# Fitting a nanobody to a winged helix domain

The target is a domain from a bacterial winged helix-turn-helix protein, a fold commonly used to bind DNA. Its site combines helical residues, including F24, D25, F28, F29, S32, E45 and T46, with loop residues such as Y5, Y33, F38 and G49.

Target sequence: MYLDYNNRIAFHKNRKINLTVKEFDILFFLASYPGQVFTHRQIYETVWGKEYFCDEGNVTAHIGHIRKKIELDPRNPVFIQTVRGIGYKFAKK

Starting nanobody: QVQLQESGGGLVQPGGSLRLSCAASGSISSFILLGWYRQPPGKQREWVATITRFGTIMYADSVKGRFAISRDNAKNTVYLQMNDLKPEDTAVYYCNAKSYRSNSWGQGTQVTVSS

Folding the sequences together gives this model.
């Protein structure tokens, strides 16, 4: 998978994946630290800034939307992995 | 591309402190992610700490409570204050800055913690 940071476009198997601004920024953040687990709060504060309003469902919904766009099977994700009770990580290569 | 130069490494006894500096050749205020990594002898480079453009700070579990990352945008410098140093903190420490167009690394500074 390849990220074009300038145009906020993801490519997978030569297919262009159109992400919203927030979807791309979440993917960019997680992919910057492969294998590191980040909480909903850490993801939210990194992507939205310091204006956290207890919106863990917003991060979860965005992860779901990203998975539908980048995962072959969103129910068995290989890029963005859930760490139950903690948060999310991007897979190590 | 912004160039990064680390300084402040050296030899220190266990329990000691060091402050690393990372001077940038240009503005750091536009970088999305500013951080520190380290490479212990014979091991892969590992993440240590990040400060985002919004000021969110994150640490690897192994350094929480002992290390503090900060930045001074006016001086285009990122800092890593390292306290209560342990032999396992021995590594080459690298500064990293990521933006839309760049992923910049410094040359590294050696930190050795030995009695």
């Amino acid at each position: 998978m390849y990220l074009d940071y300038n145009n906020r476009i993801a490519f997978h198997k030569n297919r262009k994946i159109n992400l919203t601004v927030k979807e791309f920024d979440i993917l960019f953040f997680l992919a910057s630290y492969p294998g590191q687990v980040f909480t909903h709060r850490q993801i939210y504060e990194t992507v939205w800034g310091k204006e956290y309003f207890c919106d863990e469902g917003n991060v979860t919904a965005h992860i779901g939307h990203i998975r539908k766009k980048i995962e072959l099977d969103p129910r068995n994700p290989v890029f963005i992995q859930t760490v139950r009770g903690i948060g999310y990580k991007f897979a190590k290569k | 591309q912004v160039q990064l130069q680390e300084s402040g490494g050296g030899l220190v006894q266990p329990g000691g402190s060091l402050r690393l500096s990372c001077a940038a050749s240009g503005s750091i205020s536009s970088f999305i992610l500013l951080g520190w990594y380290r490479q212990p002898p014979g091991k892969q480079r590992e993440w240590v700490a990040t400060i985002t453009r919004f000021g969110t700070i994150m640490y690897a579990d192994s350094v929480k409570g002992r290390f503090a990352i900060s930045r001074d945008n006016a001086k285009n410098t990122v800092y890593l204050q390292m306290n209560d140093l342990k032999p396992e903190d021995t590594a080459v420490y690298y500064c990293n800055a990521k933006s839309y167009r760049s992923n910049s690394w410094g040359q590294g500074t050696q930190v050795t913690v030995s009695s």

Numbering runs sequentially along each chain, without an antibody scheme. Every structure and outcome here is computed; none is measured. Mutations are always in the nanobody, and each design is built on and compared with the incumbent, the best so far.

## 1. S99N and Y100V

In CDR3, S99 grazes target F28, while Y100 lies against target Y5 and R8 and hydrogen-bonds to R8. What happens with asparagine and valine there?

The predicted effect is negative, and no reliable pose emerges. Valine lacks tyrosine's reach and hydroxyl, a plausible cause, though S99N may contribute.

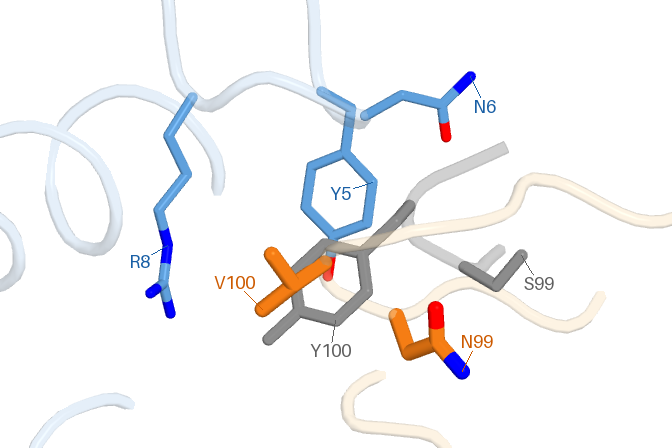
Y100V and S99N near target Y5, N6 and R8, with old side chains gray, new ones orange and target residues blue. Dashes in these pictures mark polar contacts in a single prediction; the text goes by what most predictions agree on, which may be fewer bonds.

## 2. T50Y and R101L

T50 in CDR2 touches and hydrogen-bonds to target Y33; R101 in CDR3 rests on target N6. How do tyrosine and leucine compare?

The pair underperforms in silico, leaving the placement uncertain. A large ring may not fit where threonine makes its bond, but the two mutations cannot be separated.

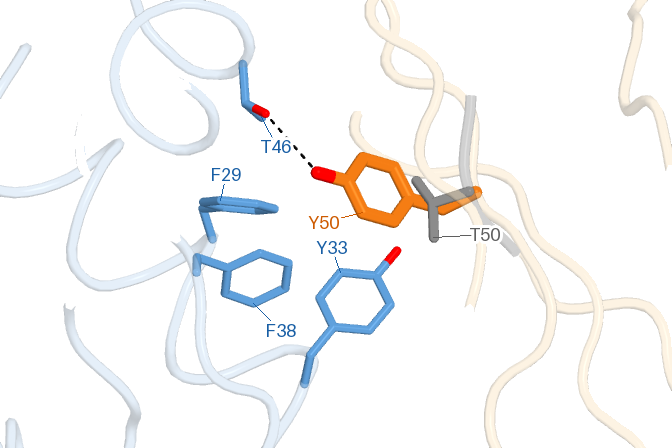
T50Y amid target F29, Y33, F38 and T46.

## 3. F54Y and Y100Q

F54 in CDR2 covers target G49, and Y100 contacts target Y5 and R8. What if one ring gains a hydroxyl and the other becomes an amide?

This is expected to hurt, and the model finds no convincing pose. Glutamine can hydrogen-bond but offers little flat surface, which might account for it.

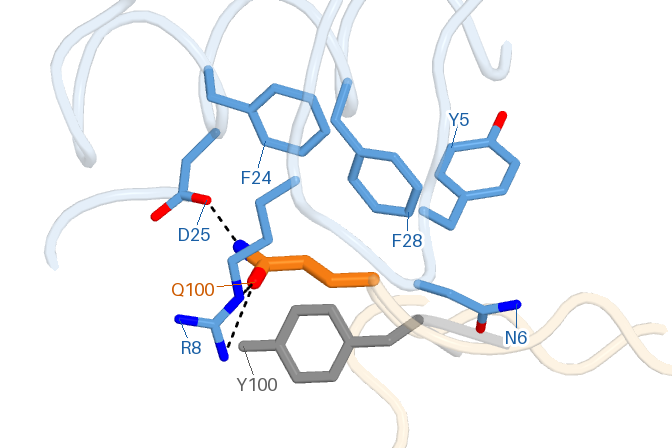
Y100Q near target Y5, R8, F24, D25 and F28.

## 4. T56S

T56 in CDR2 only brushes target E45 and T46. Does its methyl group matter?

Removing it is computed to be unfavorable, and docking becomes unreliable. Such light contacts do not readily explain why.

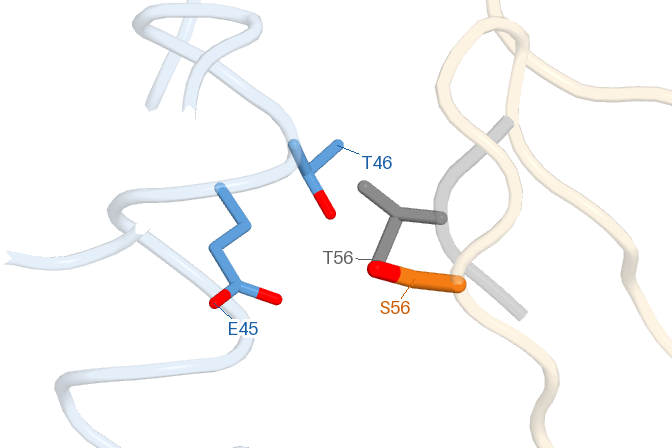
T56S beside target E45 and T46.

## 5. L33W

L33 in CDR1 nestles against target F28 and Y33. What does tryptophan do among these rings?

It underperforms in silico, with no dependable pose. Its double ring may be too bulky for the space.

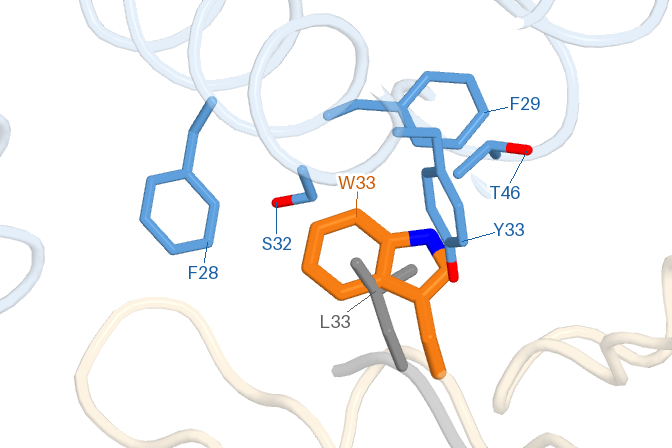
L33W facing target F28, F29, S32, Y33 and T46.

## 6. L33S and Y100L

L33 meets target F28 and Y33, while Y100 meets target Y5 and R8. How do two smaller side chains fare?

The predicted effect is negative, and the complex is poorly defined. Serine gives up hydrophobic surface and leucine gives up a hydrogen bond; either could matter.

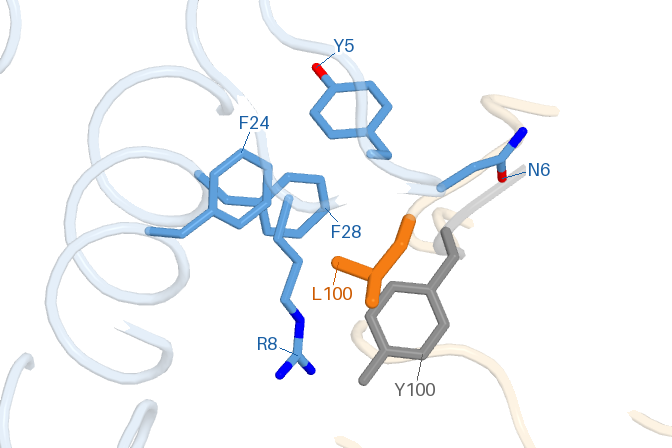
Y100L laid onto the earlier design's pose, near target Y5, R8, F24 and F28.

## 7. K98Q and Y100F

K98 in CDR3 leans on target S32, and Y100 hydrogen-bonds to target R8. What follows from removing the lysine's charge and the tyrosine's hydroxyl?

The changes are expected to hurt, and no trustworthy pose results. Keeping the ring at 100 is not enough here, although K98Q could be responsible.

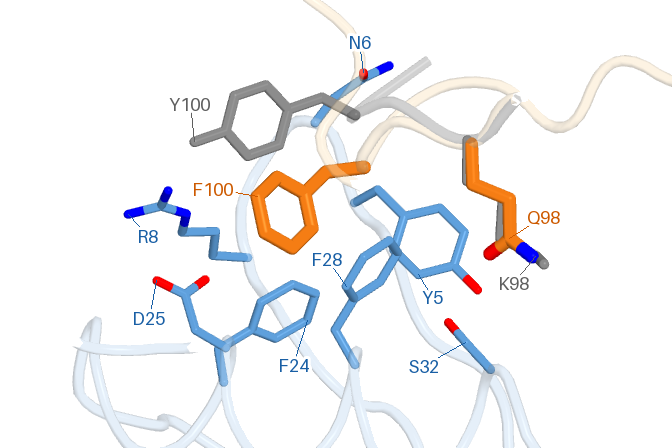
Y100F and K98Q laid onto the earlier design's pose, near target Y5, R8, D25, F28 and S32.

## 8. I32T

I32 in CDR1 sits on target F28. How does threonine, also branched but smaller and polar, serve?

The swap is computed to be unfavorable, with the binder's position in doubt. Isoleucine's hydrocarbon probably suits the target's ring better.

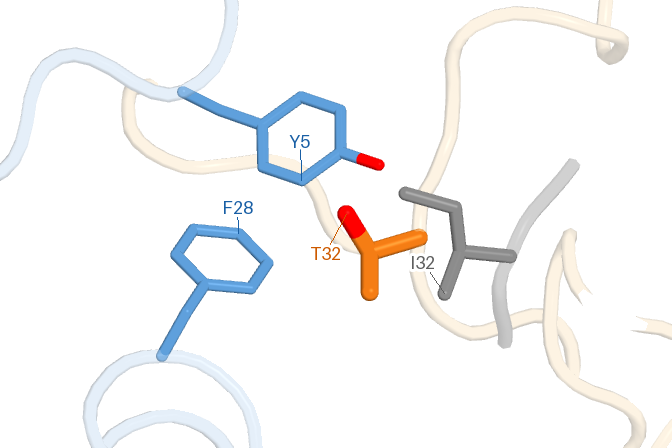
I32T near target Y5 and F28.

## 9. I32Y and T56K

I32 contacts target F28, and T56 skims target E45 and T46. What about a ring beside the ring and a positive charge beside the acid?

Together they underperform in silico and yield no credible pose. Pairings that look complementary may still lack room, though neither is tested alone.

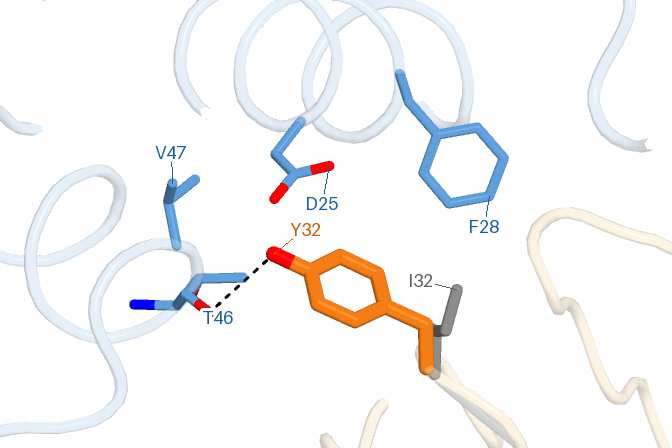
I32Y near target D25, F28, T46 and V47.

## 10. R101T

R101 lies against target N6. What happens when this long, charged side chain becomes short and neutral?

The predicted effect is positive, and R101T enters the incumbent. T101 only grazes target Y5 and N6, but binder R53 no longer sits close to the like-charged target R8. Binder Y100 now contacts target Y5, F24 and F28 and hydrogen-bonds to D25. The benefit therefore seems indirect, through less repulsion and a reseated loop.

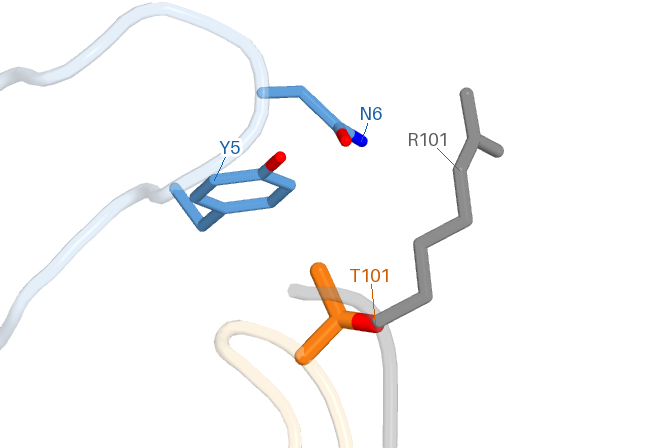
R101T beside target Y5 and N6.

## 11. L33Y and Y100L

Binder L33 touches target F28 and Y33; Y100 contacts three target rings and bonds to D25. What if the two trade residue types?

The exchange is expected to hurt badly, and the pose becomes uncertain. Leucine cannot bond to target D25, and a hydroxyl at binder position 33 may be hard to bury.

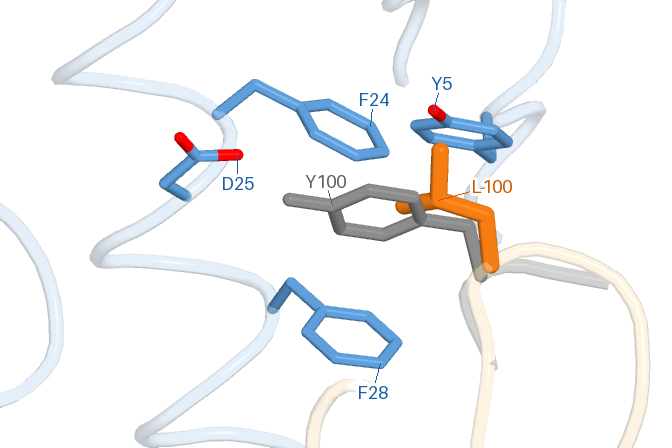
Y100L laid onto the earlier design's pose, near target Y5, F24, D25 and F28.

## 12. L33T and T56I

L33 adjoins target F28 and Y33, and T56 now rests on target E45. How does making the first polar and the second hydrophobic play out?

It is computed to be strongly unfavorable, with no reliable docking. Threonine may cover the target's rings poorly, but isoleucine's share is unknown.

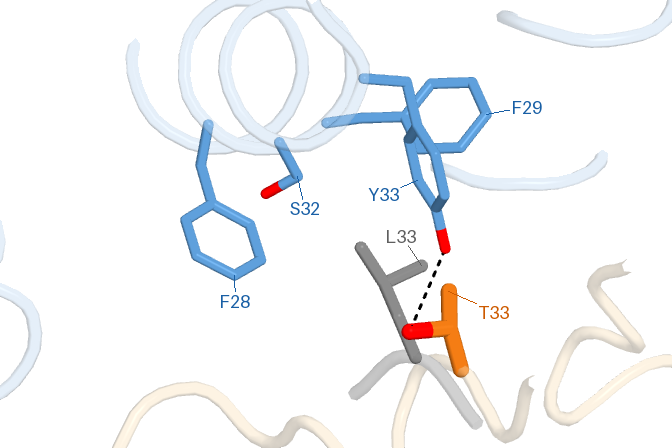
L33T facing target F28, F29, S32 and Y33.

## 13. T56N and T101M

T56 contacts target E45, while T101 scarcely reaches target Y5 and N6. Do asparagine and methionine make a difference?

The predicted effect is about neutral, so the incumbent stays. N56 keeps the E45 contact and M101 settles on target N6, while binder K98 loses a hydrogen bond to the backbone of target S32. Gain and loss may cancel.

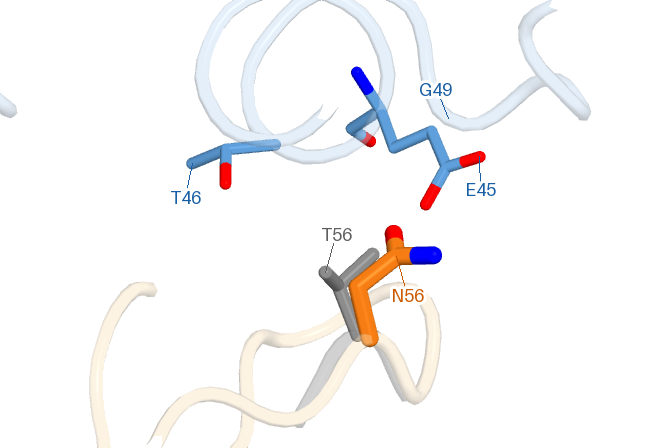
T56N near target E45, T46 and G49.

## 14. F54Y and S99D

F54 now lies across target T46 and G49, and S99 grazes target F28. What do an added hydroxyl and a negative charge bring?

This design outperforms in silico, and both mutations carry forward. Y54 and D99 keep their predecessors' contacts, but binder K98 gains contact with target F28 and trades its backbone bond to S32 for one to the side chain. That shift may explain the gain, though neither mutation can claim it alone. F54Y also appeared in design 3, casting more suspicion on Y100Q there.

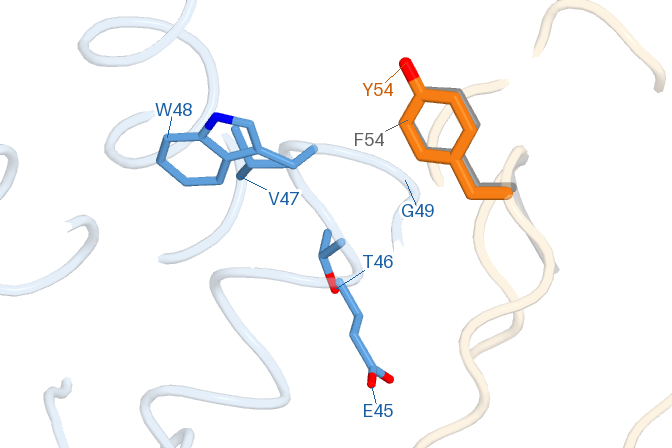
F54Y near target E45, T46, V47, W48 and G49.

## 15. T56K and Y100K

T56 touches target E45 and now hydrogen-bonds to its backbone. Y100 contacts target Y5, R8, F24 and F28 and bonds to D25. How do lysines fare near these two acids?

The predicted effect is sharply negative, with no settled pose. A salt bridge may be poor compensation for tyrosine's packing, and target R8 could repel K100.

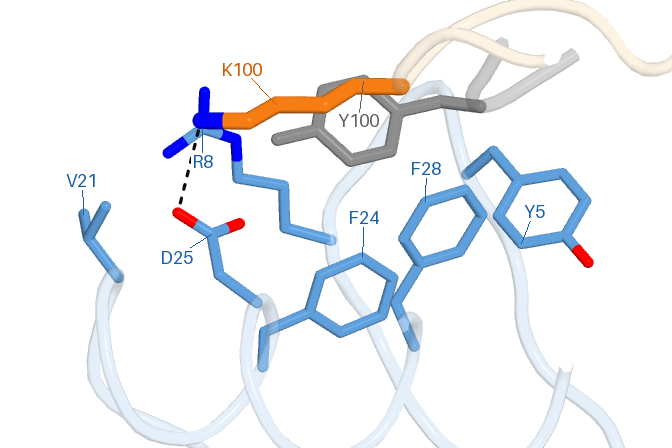
Y100K near target Y5, R8, F24, D25 and F28.

## 16. L33F and T56V

L33 contacts target F28 and Y33, while T56 touches E45 and bonds to its backbone. What comes of phenylalanine and valine?

The pair is expected to help and becomes the incumbent. Binder F33 reaches target F28, F29, S32, Y33 and T46. V56 stays against E45 without the hydrogen bond, and binder T52 loses contact with T46. A single ring probably fills a space that tryptophan overfills, though V56 may contribute too.

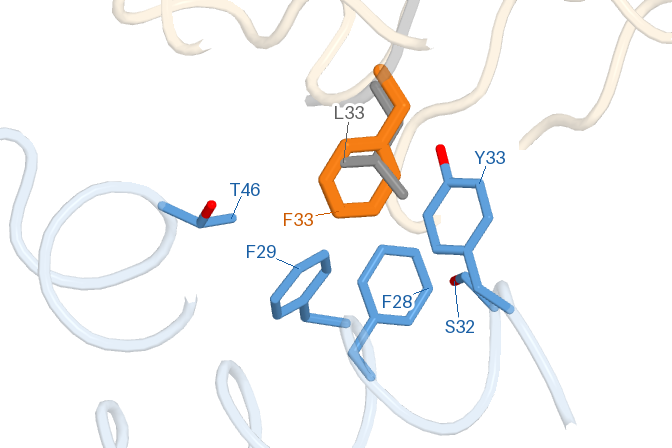
L33F facing target F28, F29, S32, Y33 and T46.

## 17. F33V and Y100W

Binder F33 spans target F28, F29, S32, Y33 and T46; Y100 meets target Y5, F24 and F28 and bonds to D25. What if one shrinks and the other grows?

The design underperforms severely in silico and lacks a convincing pose. Valine may leave a gap, while tryptophan may crowd its neighbors or miss D25.

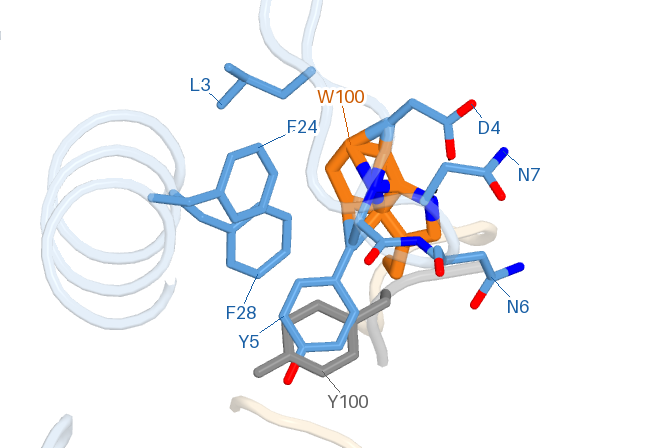
Y100W near target L3, Y5, N6, F24 and F28.

## 18. F33I

Binder F33 sits among target F28, F29, S32, Y33 and T46. Can isoleucine, hydrophobic but branched, play the same part?

It is computed to be highly unfavorable, and the placement is no longer dependable. This lone mutation suggests that the flat ring's shape and reach matter beyond hydrophobicity.

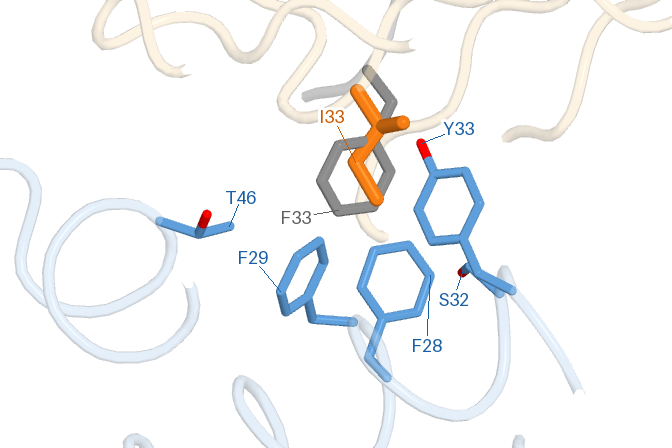
F33I facing target F28, F29, S32, Y33 and T46.

## What this target wants

The best overall is design 16, carrying L33F, F54Y, T56V, S99D and R101T. It far outperforms the starting nanobody in silico, with a moderately confident predicted interface.

Final sequence: QVQLQESGGGLVQPGGSLRLSCAASGSISSFIFLGWYRQPPGKQREWVATITRYGVIMYADSVKGRFAISRDNAKNTVYLQMNDLKPEDTAVYYCNAKDYTSNSWGQGTQVTVSS

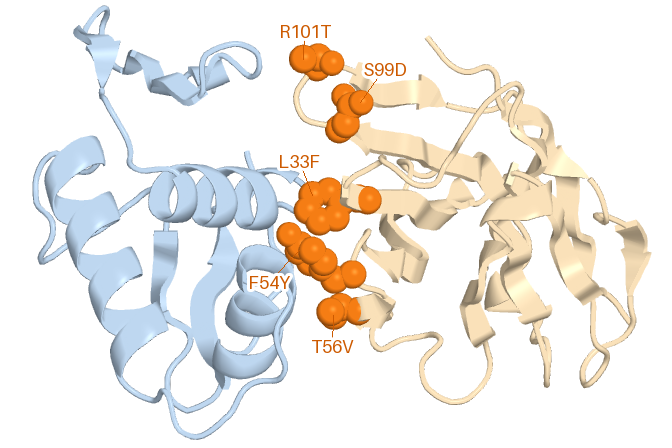
The final complex, with the target pale blue, the binder pale orange and side chains that differ from the start as orange spheres.

The predictions favor covering the target's aromatic patch with closely fitted side chains. In CDR1, that means isoleucine at 32 against target F28, and phenylalanine at 33 among target F28, F29 and Y33. In CDR3, they favor tyrosine at 100, whose ring meets target Y5, F24 and F28 while its hydroxyl can bond to D25. Every design replacing it underperforms, although each also carries a second mutation. Binder K98 supports this region by touching target F28 and bonding to S32.

Binder W47 and T50 hold target Y33, with T50 supplying a hydrogen bond, and binder M58 contacts target F29, F38 and Q42; W47 and M58 are never varied. Nearby, the predictions accept a tyrosine at 54 over target T46 and G49 and a compact valine at 56 against E45. They prefer threonine to arginine at 101.

They disfavor tryptophan or isoleucine at 33, threonine at 32 and serine at 56, each tested alone. They also suggest avoiding positive charge close to target R8, and giving up ring packing for a hoped-for salt bridge.